Substitutions in a nanobody against a MarR-type helix-turn-helix protein

The surface this nanobody covered was a largely hydrophobic patch among the target's helices, together with a neighbouring strand and a glutamine-bearing loop. The target was an HTH marR-type domain-containing protein from Microbacterium, and the sequence used may be only one domain of it. Nothing was measured in a laboratory: all structures were computed, and each outcome was judged from a prediction of the interface.

Target sequence: MPEPDRPEGGLGDAVRGLQDAMHGATIAIARAMGLNATDASALEHISYAQGQIGPTELGARLGISASSATEVVQRLVDSGHLERHRDERDRRRYVLVPTGAATDEVRTHLIPLRQRLDELEASFTASERTAIARYLCGAADVFRDATRNAPER

Starting nanobody: QVQLQESGGGSVQAGGSLKLSCAASGRTSSIFSMGWFRQAPGQDREFVATINWEGITNYADSVKGRFTISRDNAKNTGYLQMNSLKPEDTAVYYCAAVENPLGLPFLFIVYWGQGTQVTVSS

Predicted starting complex, target first:
């Protein structure tokens, strides 16, 4: 009989379970904010580009046409999730900034989660936190190496 | 939960230099990126520069080669070195910081400073 405090299937099963839960939370929050899957994916890519992304590149990242990407951005502006800023002399560029209202809504979802995770972390000893961090960082390195085929020099 | 305080603004003659600072305080460990925006009278807010946690930078075309963004992660402070200033650089400069508190996709929080005036005389 396995020990009561050891997860069955090893630590990899626990990581998979965490990944599934984080994905589910992301989807649930997107729905609560009135975002469909395409809108949420667009916001993710816009965030990675720090708001500096044009419709051709956004479309390529989303797997849609540049004109469809423009419509997605316009929908996000019209629904109050983004503000679009541009140079008056170059109308081909976007500078996309989340609205204050959208930022406040993100906070309402993330702050309680952060608080509960802080409480969970505090329930472990310093030695236990060190061991957990060593596993998670090591696992992340394994995945990075798989995508690169060689360690970074 | 993050507060931003800009400093370093002021008046300078064309061709001069200024260095802006943006000190972040509060829960700063999850700041993903810092950046600068500016707004001149009668114009929309304009992107100037950003820097992420890895040191990767991005600049508006109008400032490339003249402005340099940097950050000191130990001090939680971002900087904008502005050289070869022109009268068209006159604006209120705003610091922004982007937090990703849980690493979840698309769920970023943006904080803004109060702004610091930069005036470039011809």
């Amino acid at each position: 009989m396995p020990e009561p405090d050891r997860p069955e299937g090893g630590l990899g099963d626990a990581v998979r379970g965490l990944q599934d839960a984080m994905h589910g939370a992301t989807i649930a929050i997107a729905r609560a904010m009135g975002l469909n899957a395409t809108d949420a994916s667009a916001l993710e890519h816009i965030s990675y580009a720090q708001g500096q992304i044009g419709p051709t590149e956004l479309g390529a990242r989303l797997g849609i046409s540049a004109s469809s990407a423009t419509e997605v951005v316009q929908r996000l502006v019209d629904s109050g999730h983004l503000e679009r800023h541009r140079d008056e002399r170059d109308r081909r560029r976007y500078v996309l900034v989340p609205t204050g209202a959208a930022t406040d809504e993100v906070r309402t979802h993330l702050i309680p989660l952060r608080q509960r995770l802080d409480e969970l972390e505090a329930s472990f000893t310093a030695s236990e936190r060190t061991a957990i961090a060593r596993y998670l960082c090591g696992a992340a390195d394994v995945f990075r190496d798989a995508t690169r085929n060689a360690p970074e020099r | 939960q993050v507060q931003l305080q800009e400093s370093g603004g002021g008046s300078v003659q064309a061709g001069g230099s200024l260095k802006l600072s943006c000190a972040a305080s509060g829960r700063t460990s999850s700041i993903f990126s810092m950046g600068w925006f500016r707004q001149a009278p009668g114009q929309d807010r304009e992107f100037v520069a950003t820097i992420n946690w890895e040191g990767i930078t991005n600049y508006a075309d109008s400032v490339k080669g003249r402005f340099t963004i940097s950050r000191d992660n130990a001090k939680n402070t971002g900087y904008l070195q502005m050289n070869s200033l022109k009268p068209e650089d006159t604006a209120v400069y705003y610091c922004a910081a982007v937090e990703n508190p849980l690493g979840l996709p698309f769920l970023f929080i943006v904080y803004w400073g109060q702004g610091t005036q930069v005036t470039v005389s011809s």

Residues are numbered sequentially along each chain, not by an antibody scheme. At the start, the binder's CDR3 loop lay on the helical patch, its framework residues Phe37 and Phe47 met the strand, and its CDR2 residue Thr50 hydrogen-bonded to the target's Gln50. Every substitution was made in the binder, on the running best.

Trial 1 changed phenylalanine 106 to tryptophan, and predicted binding stayed about the same. In CDR3, Phe106 had sat among the target's Thr26, Ala30, Leu35, Ala40, Leu43 and Glu44. Tryptophan kept these neighbours and also reached Ile29 and Met33, while the binder's Ile109 lost touch with the target's Val106. The pocket apparently had room for a larger ring without rewarding it, and phenylalanine stayed.

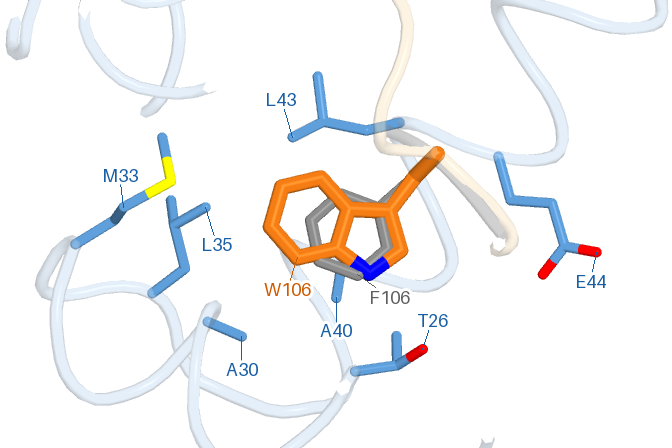
Phenylalanine 106 to tryptophan, with the old side chain gray, the new one orange, and target residues including Thr26, Met33, Leu35 and Leu43 blue. Here and below, any dashes link polar atoms that lie close in one sampled model; the discussion ignores those that don't recur across predictions.

Trial 2 combined phenylalanine 32 to tyrosine, valine 98 to leucine and valine 110 to phenylalanine, giving a better predicted binder. In CDR1, Phe32 had only grazed the target's Ser47, whereas Tyr32 rested against its Tyr48. In CDR3, Leu98 reached the target's Ser47 where valine had made no lasting contact, and Phe110 added the target's Gln50 to an existing contact with Pro98. The larger side chains probably filled spare space, though their separate contributions were unknown. All three were carried forward.

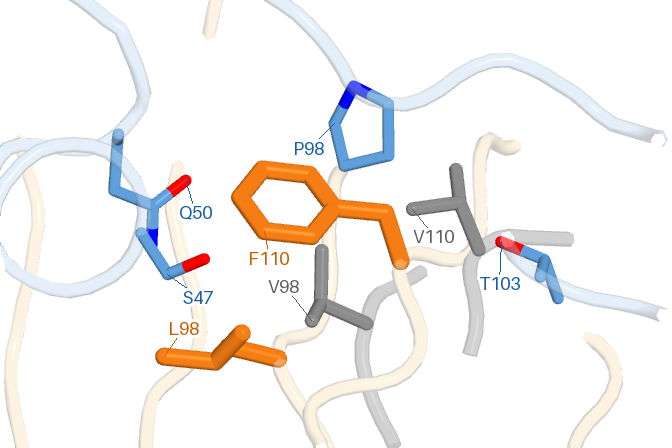
Valine 110 to phenylalanine and valine 98 to leucine, with the target's Ser47, Gln50, Pro98 and Thr103.

Trial 3 changed leucine 102 to valine and leucine 104 to alanine, and the design was predicted to bind far more weakly. These CDR3 leucines had covered hydrophobic helix surface, Leu102 at the target's Leu110, Leu113 and Arg114, and Leu104 at its Met22. Shortening both may have left too little buried, but the variant could not be placed reliably enough to show new contacts. Both leucines were retained.

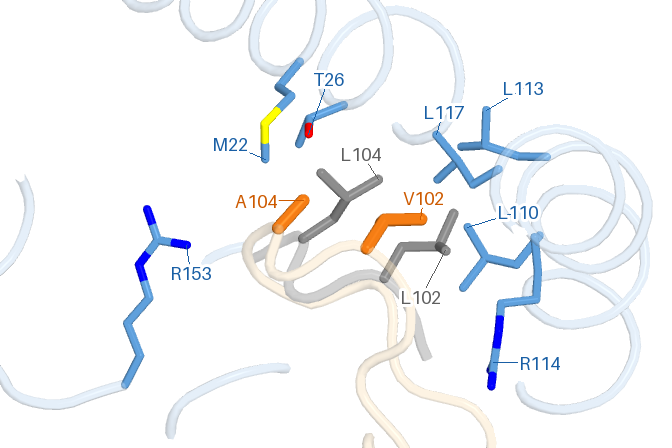
Leucine 102 to valine and leucine 104 to alanine, with target residues including Met22, Leu110, Leu113 and Arg114.

Trial 4 made proline 101 to leucine, leucine 104 to arginine and isoleucine 109 to arginine. The result was a much poorer predicted binder. Pro101 had lain on the target's Leu110, with a backbone hydrogen bond to Arg114, and Ile109 had nestled against the target's Thr103, Val106 and Arg107. No trustworthy pose emerged. Plausibly, the arginines brought positive charge against the target's nonpolar Met22 and like-charged Arg107, while losing proline loosened CDR3. The set was discarded.

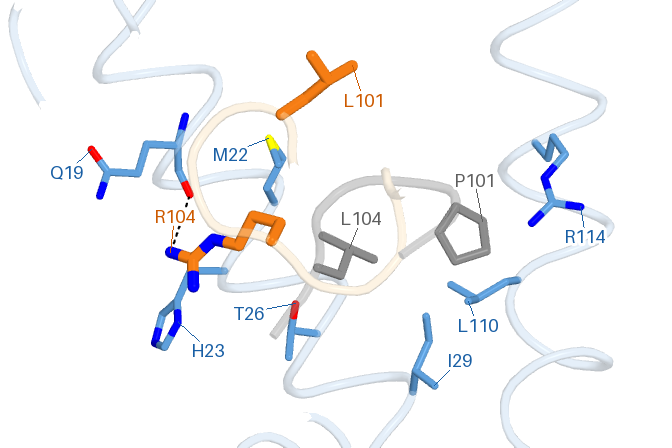
Leucine 104 to arginine and proline 101 to leucine, with target residues including Met22, Thr26, Leu110 and Arg114.

In trial 5, leucine 102 to isoleucine with proline 105 to glutamine was expected to hurt binding. Ile102 kept leucine's partners and added the target's Leu117. Gln105 traded proline's contact with the target's Thr26 for a hydrogen bond to Glu44. These contacts did not explain the decline, although proline's rigidity may have helped shape CDR3. Neither substitution was kept.

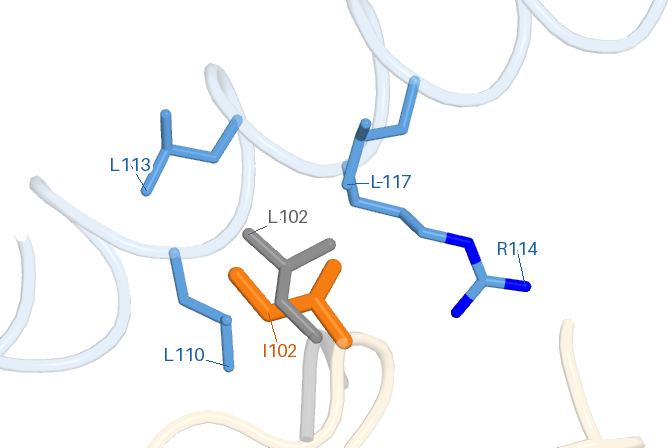
Leucine 102 to isoleucine, with the target's Leu110, Leu113, Arg114 and Leu117.

Trial 6 changed leucine 104 to phenylalanine, which made no real difference to predicted binding. Leucine had touched only the target's Met22, while the ring also spread over Ala25, Thr26 and Leu110. The site seemed to accept a bigger hydrophobic group without gaining from it, so the running best stood.

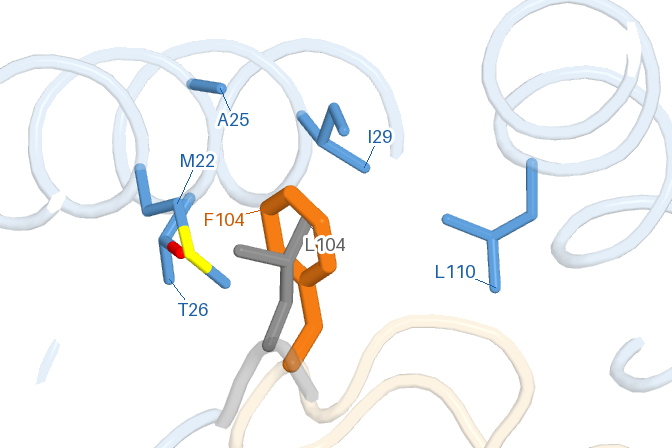
Leucine 104 to phenylalanine, with the target's Met22, Ala25, Thr26, Ile29 and Leu110.

Trial 7 paired leucine 104 to phenylalanine with leucine 107 to phenylalanine, and predicted binding fell sharply. In CDR3, Leu107 had fitted among the target's Ile29, Val106 and Leu110, but the variant had no dependable pose. Since Phe104 alone had been tolerated, the likely cause was Phe107, either too bulky for its niche or crowded by the other new ring. The pair was dropped.

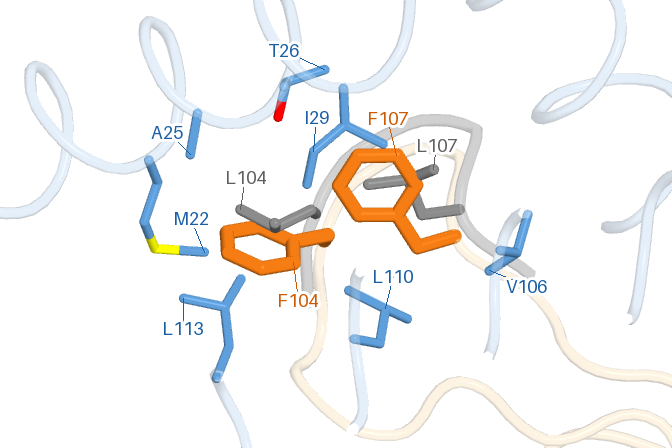
Leucine 107 to phenylalanine and leucine 104 to phenylalanine, with target residues including Met22, Ile29, Val106 and Leu110.

Trial 8 changed isoleucine 56 to serine and asparagine 58 to tyrosine, and the design was predicted to bind more tightly. Neither CDR2 position had touched the target consistently. Now Ser56 made a backbone hydrogen bond with the target's Gln50, and Tyr58 lay against Gln50 and Gln52, whose flat amides can stack on an aromatic ring. The binder's Tyr32 also gained a hydrogen bond to the backbone of the target's Tyr48. This design became the running best.

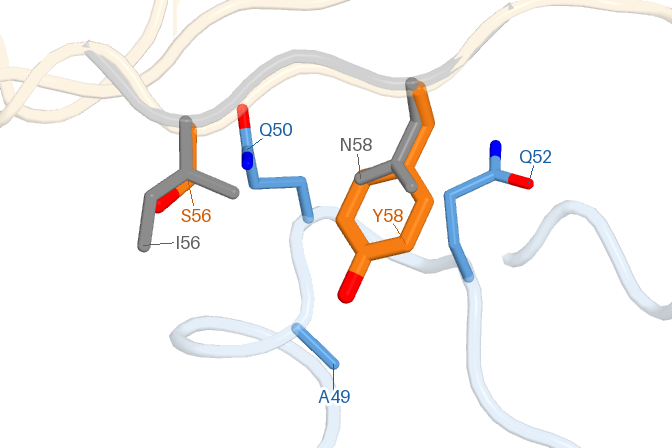
Asparagine 58 to tyrosine and isoleucine 56 to serine, with the old binder laid onto the new pose and the target's Ala49, Gln50 and Gln52 drawn.

Trial 9, tyrosine 58 to glutamate with glutamate 99 to aspartate, produced a poorer predicted binder. Glu58 lost the ring's contacts with the target's Gln50 and Gln52. In CDR3, Asp99 lost the salt bridge to the target's Arg114, presumably because it was too short. The hydrogen bonds from the binder's Tyr32 and Ser56 also disappeared. Either substitution could have been responsible, and both were rejected.

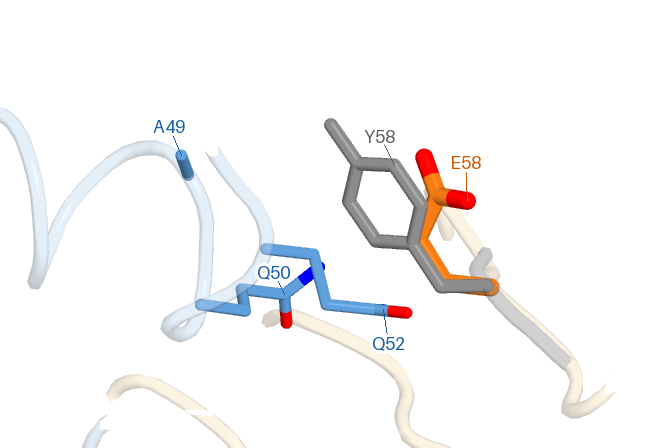
Tyrosine 58 to glutamate, with the target's Ala49, Gln50 and Gln52.

Trial 10 changed proline 101 to glutamine and phenylalanine 110 to methionine, a pair expected to hurt binding. Gln101 stayed on the target's Leu110 and Arg114 and hydrogen-bonded to the latter. Met110 stayed on the target's Val97 and Pro98 and added a backbone hydrogen bond with Thr103, while the binder's Ser56 lost its bond with Gln50. The contacts gave no clear reason, though flexible chains may have fitted less well than rigid rings. The running best was unchanged.

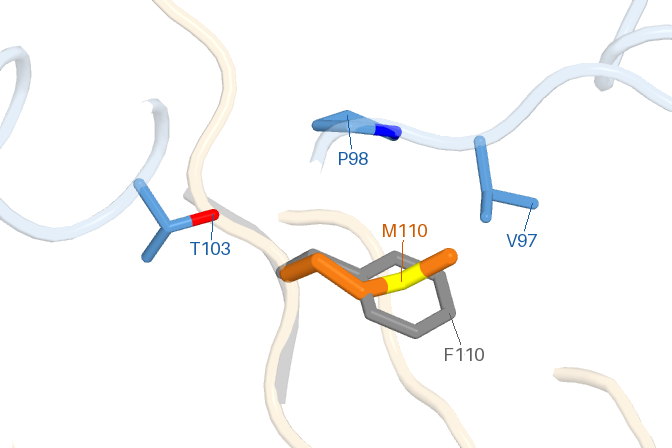
Phenylalanine 110 to methionine, with the target's Val97, Pro98 and Thr103.

With asparagine 52 to glutamine and tyrosine 58 to asparagine, trial 11 was predicted to bind more weakly. In CDR2, Asn52 had pressed against the target's Gln50 and shared a backbone hydrogen bond with it, but its replacement only brushed the target's Tyr48. The restored Asn58 scarcely reached the target's Gln52, and the binder's Tyr32 and Ser56 lost their hydrogen bonds. The hold on this loop seemed to slacken, and the pair was set aside.

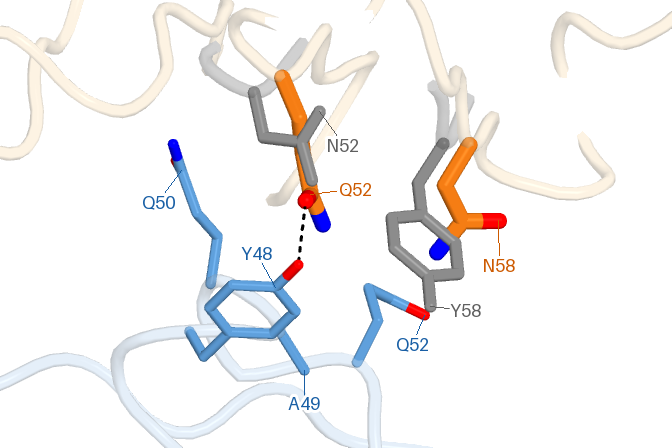
Tyrosine 58 to asparagine and asparagine 52 to glutamine, with the target's Tyr48, Ala49, Gln50 and Gln52.

Trial 12 combined arginine 27 to leucine, phenylalanine 106 to valine and tyrosine 111 to histidine, yielding a far poorer predicted binder. In CDR1, Arg27 had formed a salt bridge with the target's Asp118, despite lying near its like-charged Arg114, and leucine made no stable contact. The binder's Val106 touched only Ala40 of the target pocket that phenylalanine had filled. Position 111 was marginal to the interface with either residue. The emptied pocket was a likely cause, though not an isolated one, and nothing was carried forward.

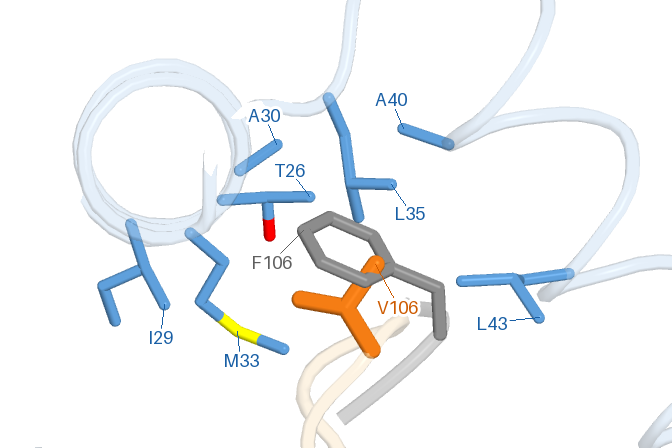
Phenylalanine 106 to valine, with target residues including Thr26, Ala30, Leu35, Ala40 and Leu43.

Trial 13 changed asparagine 52 to arginine, and predicted binding weakened. Arginine kept none of asparagine's contact with the target's Gln50, and the hydrogen bonds from the binder's Tyr32 and Ser56 went too. The long, charged side chain probably could not fit there, so asparagine remained.

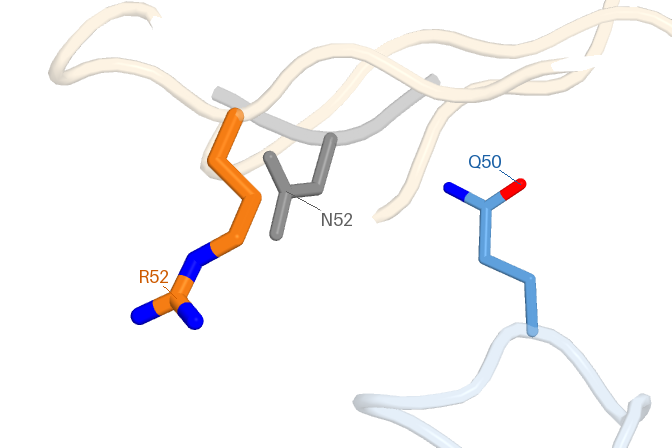
Asparagine 52 to arginine, with the target's Gln50.

In trial 14, asparagine 52 to glutamine alone gave a poorer predicted binder. Glutamine still touched the target's Gln50 but lacked the backbone hydrogen bond, and the bonds from the binder's Tyr32 and Ser56 were again lost. Even one extra methylene seemed to disturb this network, which suggested that length mattered more than charge. The substitution was not adopted.

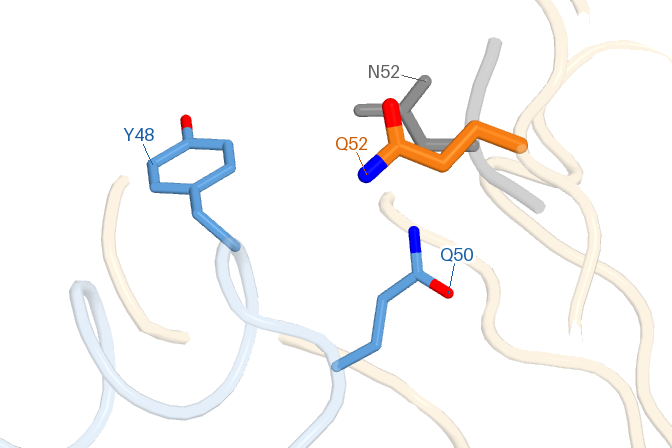
Asparagine 52 to glutamine, with the target's Tyr48 and Gln50.

Trial 15 changed tryptophan 53 to threonine, and this was expected to help binding. Neither residue at this CDR2 position made steady contact with the target, so the contacts offered no explanation. An indirect effect on the loop's shape was possible. The substitution was kept.

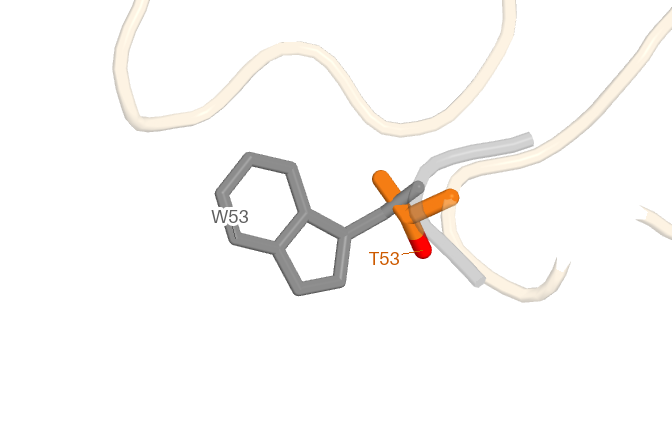
Tryptophan 53 to threonine, with no target residue close enough to be drawn.

The design from trial 15 was the best overall, carrying Tyr32, Thr53, Ser56, Tyr58, Leu98 and Phe110. It was a far better predicted binder than the starting nanobody, although confidence in its modelled interface was only moderate.

Final nanobody: QVQLQESGGGSVQAGGSLKLSCAASGRTSSIYSMGWFRQAPGQDREFVATINTEGSTYYADSVKGRFTISRDNAKNTGYLQMNSLKPEDTAVYYCAALENPLGLPFLFIFYWGQGTQVTVSS

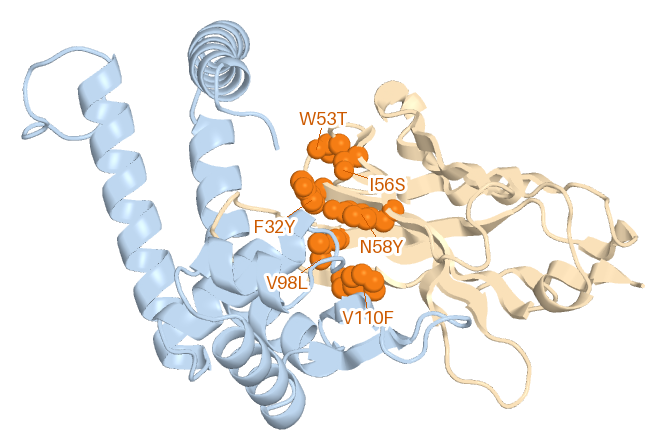
The whole final complex, with the target pale blue, the binder pale orange, and side chains that differ from the start as orange spheres.

On the target's helical patch, the predictions favored a hydrophobic CDR3: an aromatic ring at binder position 106, leucine or phenylalanine at 104, Leu102, Leu107, Ile109, and prolines at 101 and 105. Around the target's Ser47 to Gln52, they favored the binder's Tyr32, Leu98 and Tyr58, with compact, polar Asn52 and Ser56 beside the target's Gln50, and Thr53 just off the interface. The binder's Phe110 suited the target's Val97 and Pro98, and its Arg27 kept a salt bridge to Asp118.

The predictions disfavored designs that shortened the hydrophobic CDR3 side chains, put arginine among them, replaced the prolines, enlarged Leu107 or removed Tyr58, though all of that evidence came from combined substitutions. The clearest single warning was against lengthening the binder's Asn52. Extra contacts alone were not enough, since larger rings at binder positions 104 and 106 touched more of the target with no predicted gain.